# Mutating a minibinder against a peptidoglycan DD-metalloendopeptidase

The target is a peptidoglycan DD-metalloendopeptidase family protein from Flavobacteriaceae.

Target sequence: MDTKKFYPLNDTGLIRNCDPKGCGHFGASRGDHTHRGIDFITSPLQVIKAPFDCKIVRYGYPYSDDPSFRLFEVRGMGEYSKYSAKVFYLNPLHDVGDSFKKGEPFAISDDVRRRHGGDITVHVHFELYIDGKLVDPTEYFNSIKV

Starting binder sequence: MTIEEVEETLEVIGKAIKRPRVPDEILERAIEIMWEIVKNDPKLRPLAPPYEKLREEFERIRQ

Structure prediction before any mutation:
């Protein structure tokens, strides 16, 4: 594994295909906007791994009307310091300020079907930012399959 | 889920039970969903005893 590439959060690198609620690749249509990241296929309650050496800087809320769903904002550390990410549909099991090495367990997945119904692929959503600018994260990961 | 994946999740939840800032609601939902996963897949039946130990530990520490 290239030590400078990101670890696939779901271990397998399998990315959501297309289902009735949309496609999982960066830039996929969402009607009046485009998909801002990539969707890693998960089971419910799957252990999710840190994509790079990072620190949790904030927990947030993807849906203002349902605070039971969470996102993590993380900042890269060391050689990853130019990167930050938002990761959606995770359960917080750690504190803001906690640090992780690339590939280390840092969360368990939620089940997005609780919001969107049984015809959506269960996934965690990952957004990558370089110097505050949103970028397509696909090529930064080892061994992902779209 | 595989046996190995569920074992990993049980371990992670077990550590989180001991962290007082992790909300009870998150742990309760995870424990309930984990039972549904274990009881509905015959391959996961060997994990029922470690699941029961985890649930008992949650009740002891958080209740």
């Amino acid at each position: 594994m290239d030590t400078k590439k990101f670890y696939p959060l779901n271990d397998t690198g399998l990315i959501r295909n297309c289902d009735p609620k949309g496609c999982g690749h960066f830039g996929a249509s969402r009607g009046d906007h485009t998909h801002r990241g990539i969707d890693f296929i998960t089971s419910p309650l799957q252990v999710i791994k840190a994509p790079f050496d990072c620190k949790i800087v904030r927990y947030g809320y993807p849906y203002s009307d349902d605070p039971s769903f969470r996102l993590f904002e993380v900042r890269g550390m060391g050689e990853y310091s130019k990167y930050s990410a938002k990761v959606f549909y995770l359960n917080p099991l750690h504190d803001v300020g906690d640090s992780f090495k690339k590939g280390e367990p840092f969360a368990i997945s939620d089940d997005v079907r609780r919001r969107h119904g049984g015809d959506i692929t269960v996934h965690v959503h990952f957004e990558l930012y370089i110097d505050g600018k949103l970028v397509d994260p696909t090529e930064y990961f080892n061994s992902i399959k779209v | 889920m595989t046996i190995e994946e569920v074992e990993e999740t049980l371990e992670v939840i077990g550590k989180a039970i001991k962290r007082p800032r992790v909300p009870d609601e998150i742990l309760e939902r995870a424990i309930e969903i984990m039972w549904e996963i274990v009881k509905n897949d015959p391959k996961l039946r060997p994990l029922a005893p470690p699941y029961e130990k985890l649930r008992e530990e949650f009740e002891r520490i958080r209740q």

Every structure and every effect on binding described here is a computational prediction, not a measurement.

## Trial 1: R21K

What happens when R21K exchanges one positive side chain for another in the binder's loop between helices 1 and 2? Predicted affinity stays about the same. R21 rests against the target's D95, whereas lysine only grazes it, so close contact here seems to matter little. The starting design remains the best design so far.

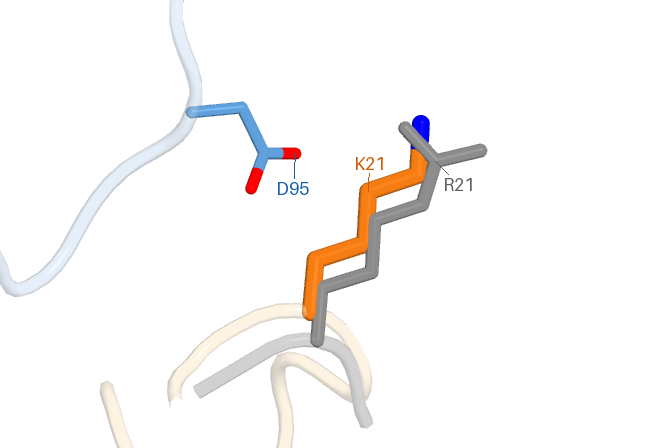
R21K beside the target's D95, with the old side chain in gray, the new one in orange and target residues in blue. Here and below, any dashes link polar atoms that lie close in one sampled model; the discussion ignores those that don't recur across predictions.

## Trial 2: E8R

How does reversing a charge in helix 1 with E8R play out? It is expected to reduce affinity sharply. E8 lies against the target's V47 and forms a salt bridge with its K49. The arginine variant has no reliable modelled pose, but a likely explanation is that attraction to K49 becomes repulsion. E8 stays.

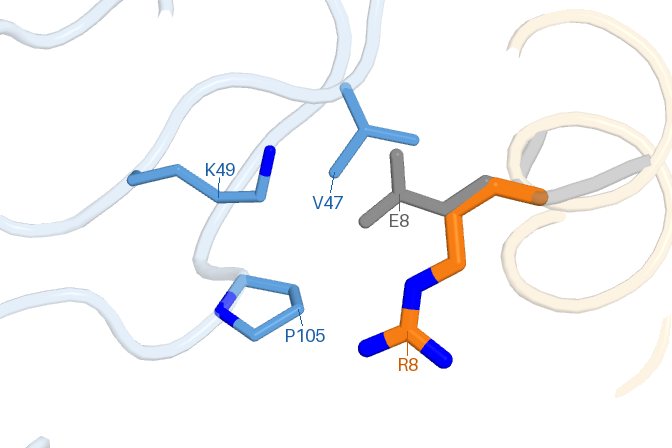
E8R, laid onto the earlier design's pose, with the target's V47, K49 and P105.

## Trial 3: E8I+V22L

What comes of E8I+V22L, which puts isoleucine in helix 1 and leucine in the loop? A large drop in affinity is expected. Isoleucine cannot form E8's salt bridge with the target's K49, and leucine adds bulk where V22 meets the target's L93. The variant cannot be placed with confidence, and this trial does not separate the two mutations. Neither is kept.

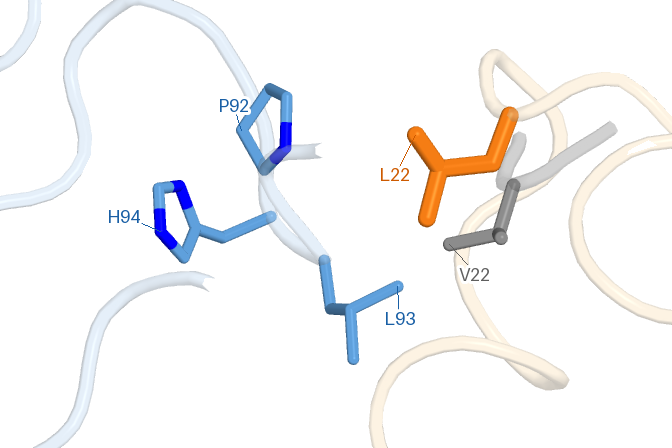
V22L near the target's P92, L93 and H94.

## Trial 4: T9I+I37T

Does it help to trade threonine and isoleucine between the helices with T9I+I37T? The pair is expected to reduce affinity greatly and is discarded. In helix 1, T9 presses against the target's L45 and hydrogen-bonds to its backbone, while I37 in helix 2 only brushes the target's P44 and L45. Losing the threonine hydroxyl is a plausible cause, though the paired mutations and an uncertain pose leave that open.

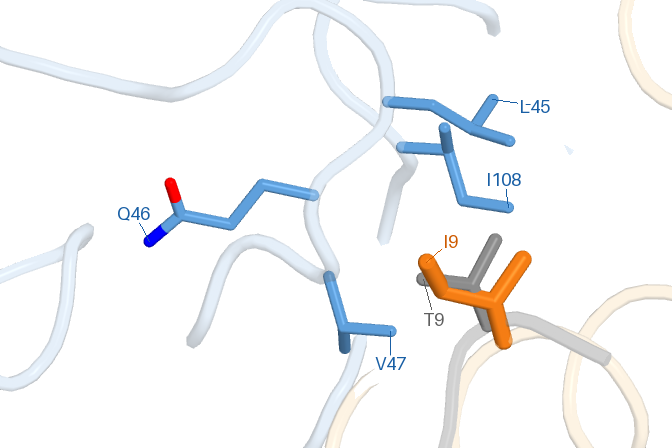
T9I among the target's L45, Q46, V47 and I108.

## Trial 5: V12L

Is there room for the longer side chain of V12L in helix 1? Affinity is expected to fall steeply. V12 nestles against the target's V47 and I108, but leucine keeps only V47, and the binder's E8 loses its salt bridge with K49. New contacts elsewhere, including a salt bridge from the binder's E25 to the target's R70, do not compensate. The extra bulk may shift the helix, and valine stays.

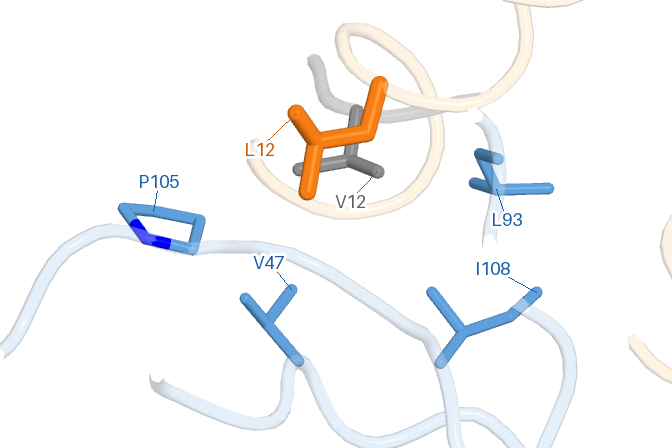
V12L with the target's V47, L93, P105 and I108.

## Trial 6: V22L

What does V22L do alone in the loop? It too is expected to reduce affinity by a wide margin. Leucine keeps valine's contact with the target's L93 and also reaches P92. Meanwhile, the binder's A16 loses its hold on L93 and V12 gains one, suggesting that the larger side chain disturbs the local fit. Touching more of the target is not necessarily a benefit, and the mutation is dropped.

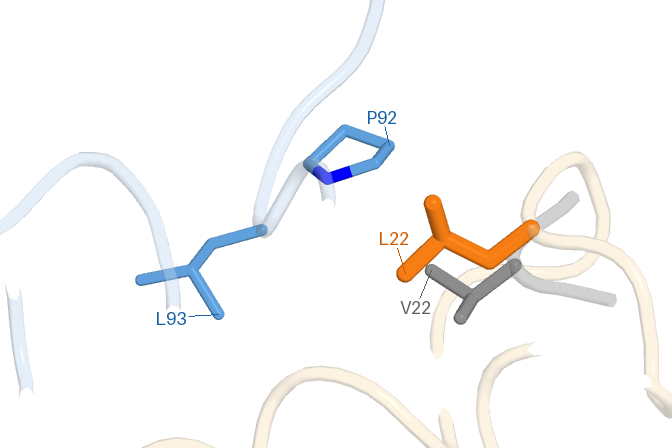
V22L next to the target's P92 and L93.

## Trial 7: I13L

What about I13L, which changes a side chain's shape in helix 1 without changing its size? This mutation is expected to enhance affinity. I13 sits against the target's I108, while leucine touches I108 and L93 only lightly, so the contacts do not explain the gain. Leucine's greater preference for helices may contribute. The I13L variant becomes the best design so far, and the following trials build on it.

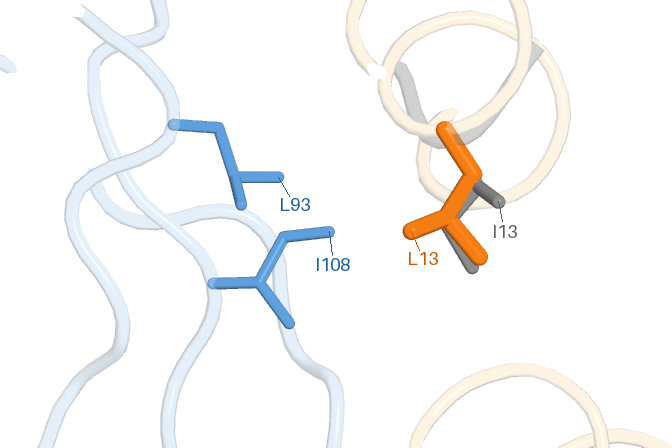
I13L with the target's L93 and I108.

## Trial 8: T9I+R19V

How does the binder fare when T9I+R19V makes a helix 1 residue and a loop residue nonpolar? A large reduction in affinity is expected. I9 still lies against the target's L45 but cannot hydrogen-bond to its backbone as threonine does. In the best design so far, R19 forms salt bridges with the target's D95 and D98, whereas valine finds no lasting contact. Either loss could be responsible, and both mutations are set aside.

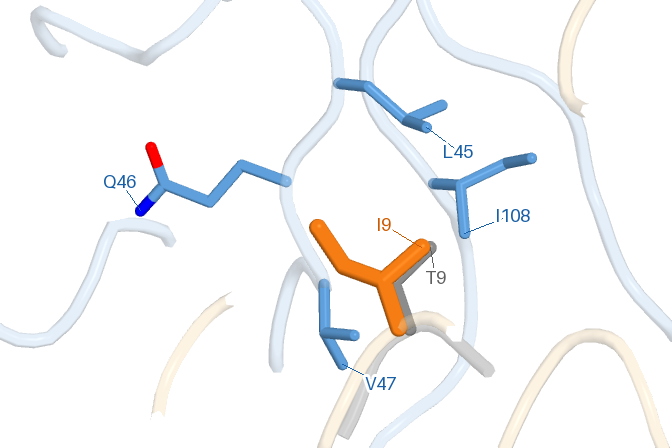
T9I alongside the target's L45, Q46, V47 and I108.

## Trial 9: V12A+I37V

What if V12A+I37V shortens a side chain in each helix? The combination is expected to reduce affinity and is not kept. Alanine only skims the target's V47, where valine sits firmly, and makes faint contact with L93. V37 loses isoleucine's light touch on the target's P44 and L45, and the binder's M1 slips off the target's S43. Taken with V12L, this suggests that valine is a good size for position 12, although I37V may share the cost.

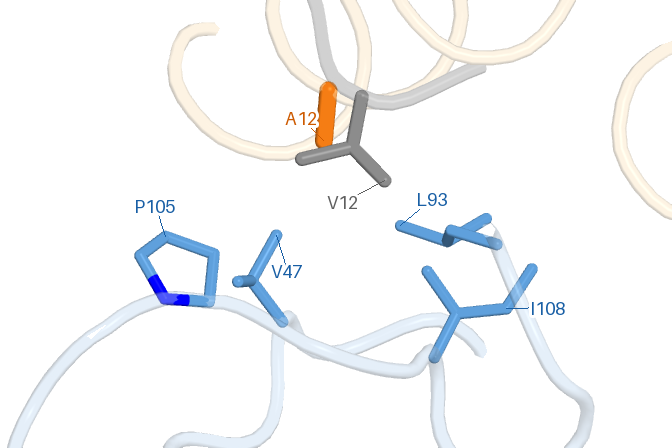
V12A near the target's V47, L93, P105 and I108.

## Trial 10: E8S

Can a small, neutral residue serve in helix 1, as in E8S? Predicted affinity goes down. Serine gives up the salt bridge with the target's K49 and hardly reaches V47. It also removes a negative charge near the target's D11, but any relief from repulsion appears insufficient. The penalty is milder than for E8R, consistent with removing a useful charge costing less than reversing it. Glutamate is retained.

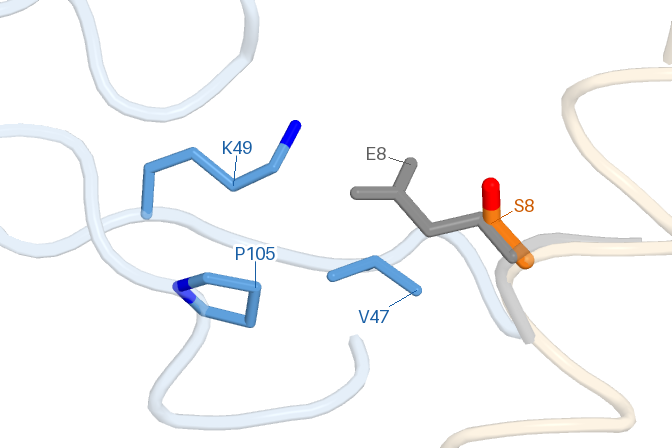
E8S with the target's V47, K49 and P105.

## Trial 11: E25M

What is the effect of removing a charge from helix 2 with E25M? Affinity is expected to be essentially unchanged. E25 has only a marginal contact with the target's R70, and methionine has no consistent partner. Opposite charges can evidently be neighbors without contributing much. The best design so far still carries I13L alone.

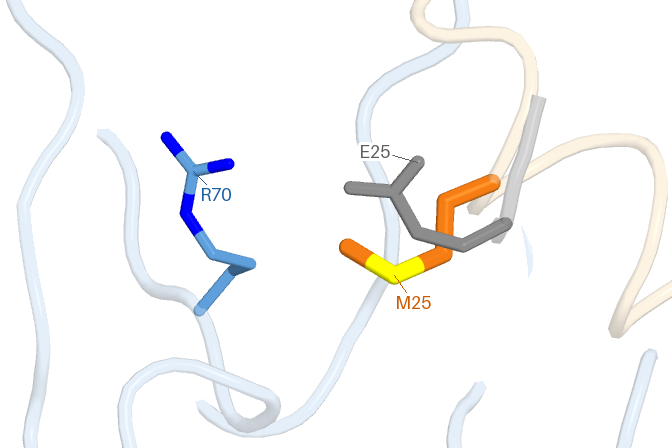
E25M near the target's R70.

## Trial 12: I26L+A30L

What happens when I26L+A30L places leucines a turn apart in helix 2? Together they are expected to enhance affinity. A30 scarcely reaches the target's L45, whereas L30 settles against L45 and N91. Position 26 keeps its contact with N91 and exchanges the target's R70 for P92.

Elsewhere, the binder's E5 and R29 gain hydrogen bonds to S43 and N91, respectively, and its R19 meets H94. The binder's T9 loses its packing against L45, and R29 its salt bridge with D110. Filling the space beside alanine is a plausible source of the gain, but neither mutation is tested alone. Both join I13L in the best design so far.

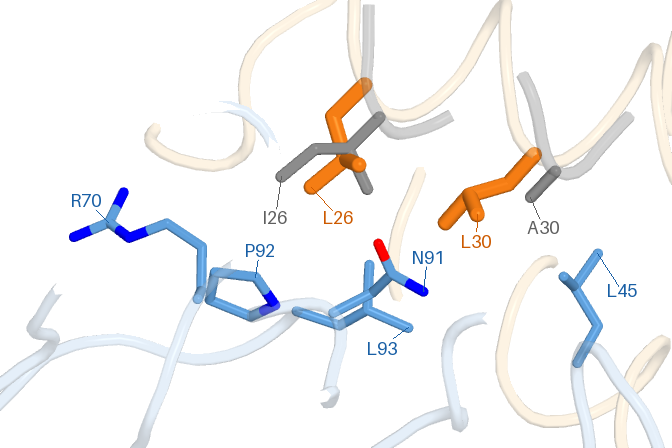
I26L+A30L with the target's L45, R70, N91, P92 and L93.

## Trial 13: M1F

Does an aromatic ring suit the binder's N-terminus, as in M1F? Affinity is expected to decline sharply. Methionine lightly touches the target's stretch from S43 to Q46, while phenylalanine presses on S43 and P44. Farther away, the binder's R19 loses contact with H94 and its L26 with P92. The rigid ring may alter how the binder sits, though the contacts do not clearly account for so large an effect. M1 stays.

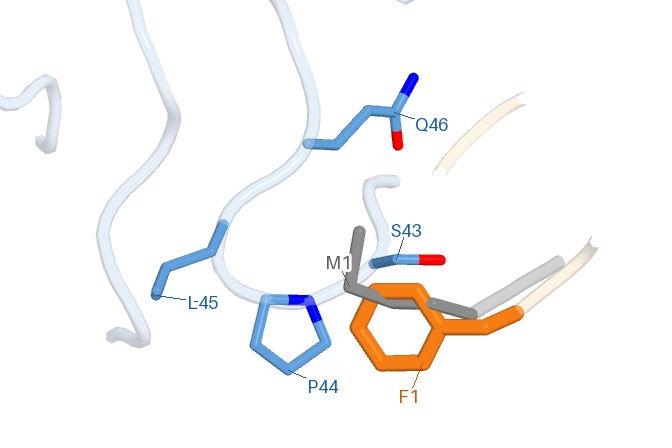
M1F beside the target's S43, P44, L45 and Q46.

## Trial 14: E5Q

How much does it matter if E5Q turns an acid into an amide in helix 1? No appreciable change in affinity is expected. E5 hydrogen-bonds to the target's S43, whereas glutamine merely brushes S43 and Q46. The binder's R19 also loses contact with H94. Neither interaction seems essential, and the best design so far is unchanged.

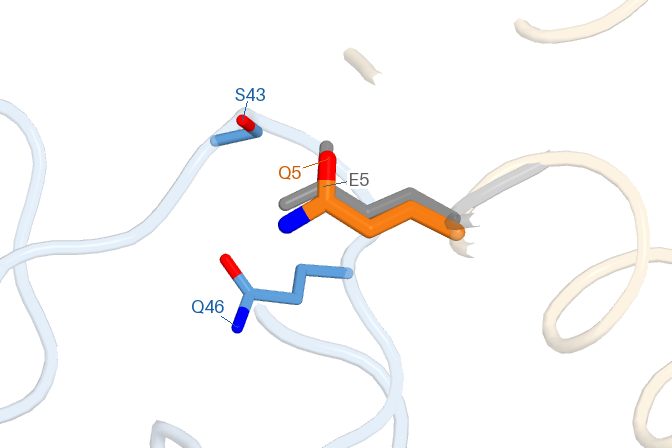
E5Q with the target's S43 and Q46.

## Trial 15: E5V

And if E5V makes the same position hydrophobic? Predicted affinity again holds roughly steady. Valine trades the hydrogen bond with the target's S43 for packing against Q46. The binder's T9 regains its packing on L45, while R19 again leaves H94. Position 5 appears to accept varied chemistry, but with no clear gain, glutamate remains.

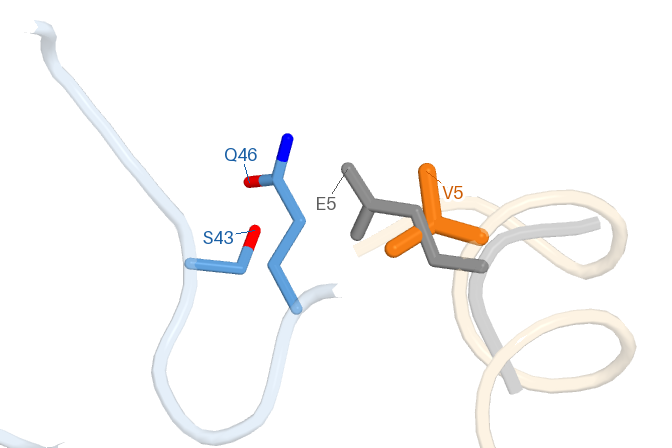
E5V with the target's S43 and Q46.

## Trial 16: L26Y

What does the larger, hydroxyl-bearing ring of L26Y bring to helix 2? It is expected to reduce affinity substantially. Tyrosine preserves leucine's contacts with the target's N91 and P92 and adds a hydrogen bond to N91. However, the binder's A16 loses L93, and its R19 loses both H94 and the salt bridge with D98. The binder's R21 gains contact with H94 and a salt bridge with D95, which does not offset the damage. The ring probably displaces the neighboring loop, and leucine is kept.

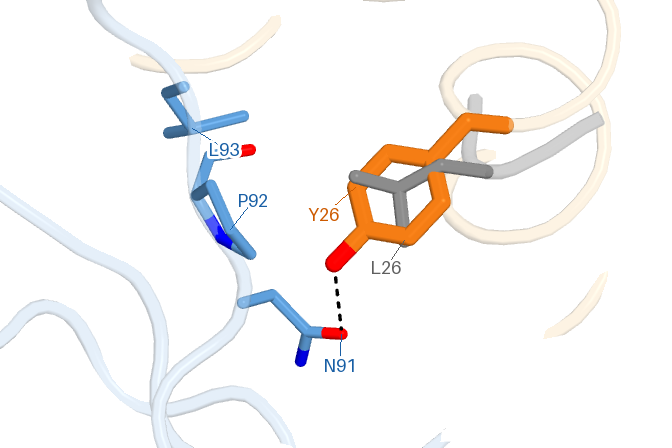
L26Y against the target's N91, P92 and L93.

## Trial 17: E7R+K43R

What follows from E7R+K43R, which introduces arginines into helices 1 and 3? The pair is expected to leave affinity much as it is. Neither binder position has a stable contact with the target before or after mutation, which probably explains why even a charge reversal makes little difference. These mutations are not carried forward.

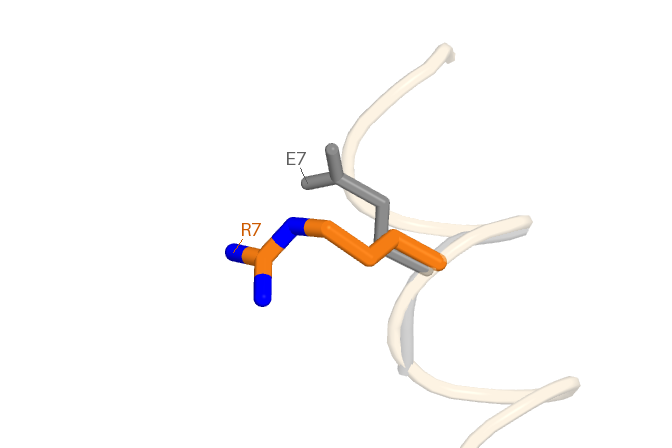
E7R, with no target residue close enough to be drawn.

## The final design

The best design overall carries I13L+I26L+A30L. Its interface is modelled with confidence, and it is expected to have much higher affinity than the starting design.

Final binder sequence: MTIEEVEETLEVLGKAIKRPRVPDELLERLIEIMWEIVKNDPKLRPLAPPYEKLREEFERIRQ

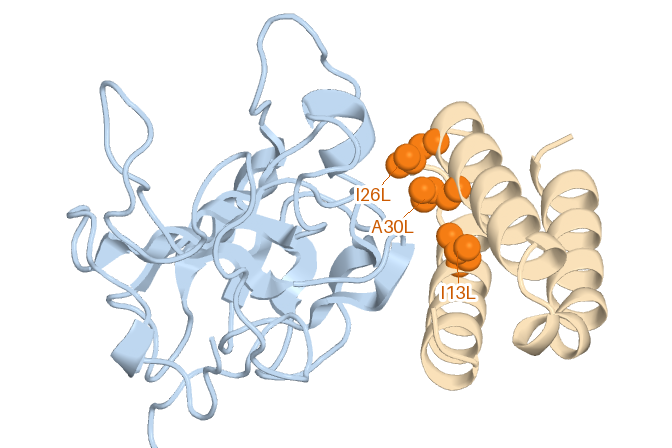
The whole final complex, with the target in pale blue, the binder in pale orange and the side chains that differ from the start as orange spheres.

## What this target wants from a binder

The predictions favor closely fitted aliphatic side chains over the target's L45, V47, L93 and I108. On the binder, that means valine at 12 against V47 and I108, leucine at 13 against I108, and valine at 22 against L93. Leucines at 26 and 30, favored as a pair, cover N91, P92 and L45. The binder's A16 also meets L93, and its I33 and M34 meet L45, though these positions are untested.

Around this core, the predictions favor glutamate at binder position 8, opposite the target's K49. They also support keeping T9 for its hydrogen bond to the L45 backbone and R19 for its salt bridge with D98, although each is mutated only alongside another residue. Binder positions 5, 7, 21, 25 and 43 tolerate the substitutions tried.

The predictions weigh against removing or reversing the charge at position 8, enlarging valine to leucine at 12 or 22, and introducing phenylalanine at 1 or tyrosine at 26. On this surface, they favor extra bulk only where it leaves the surrounding fit intact.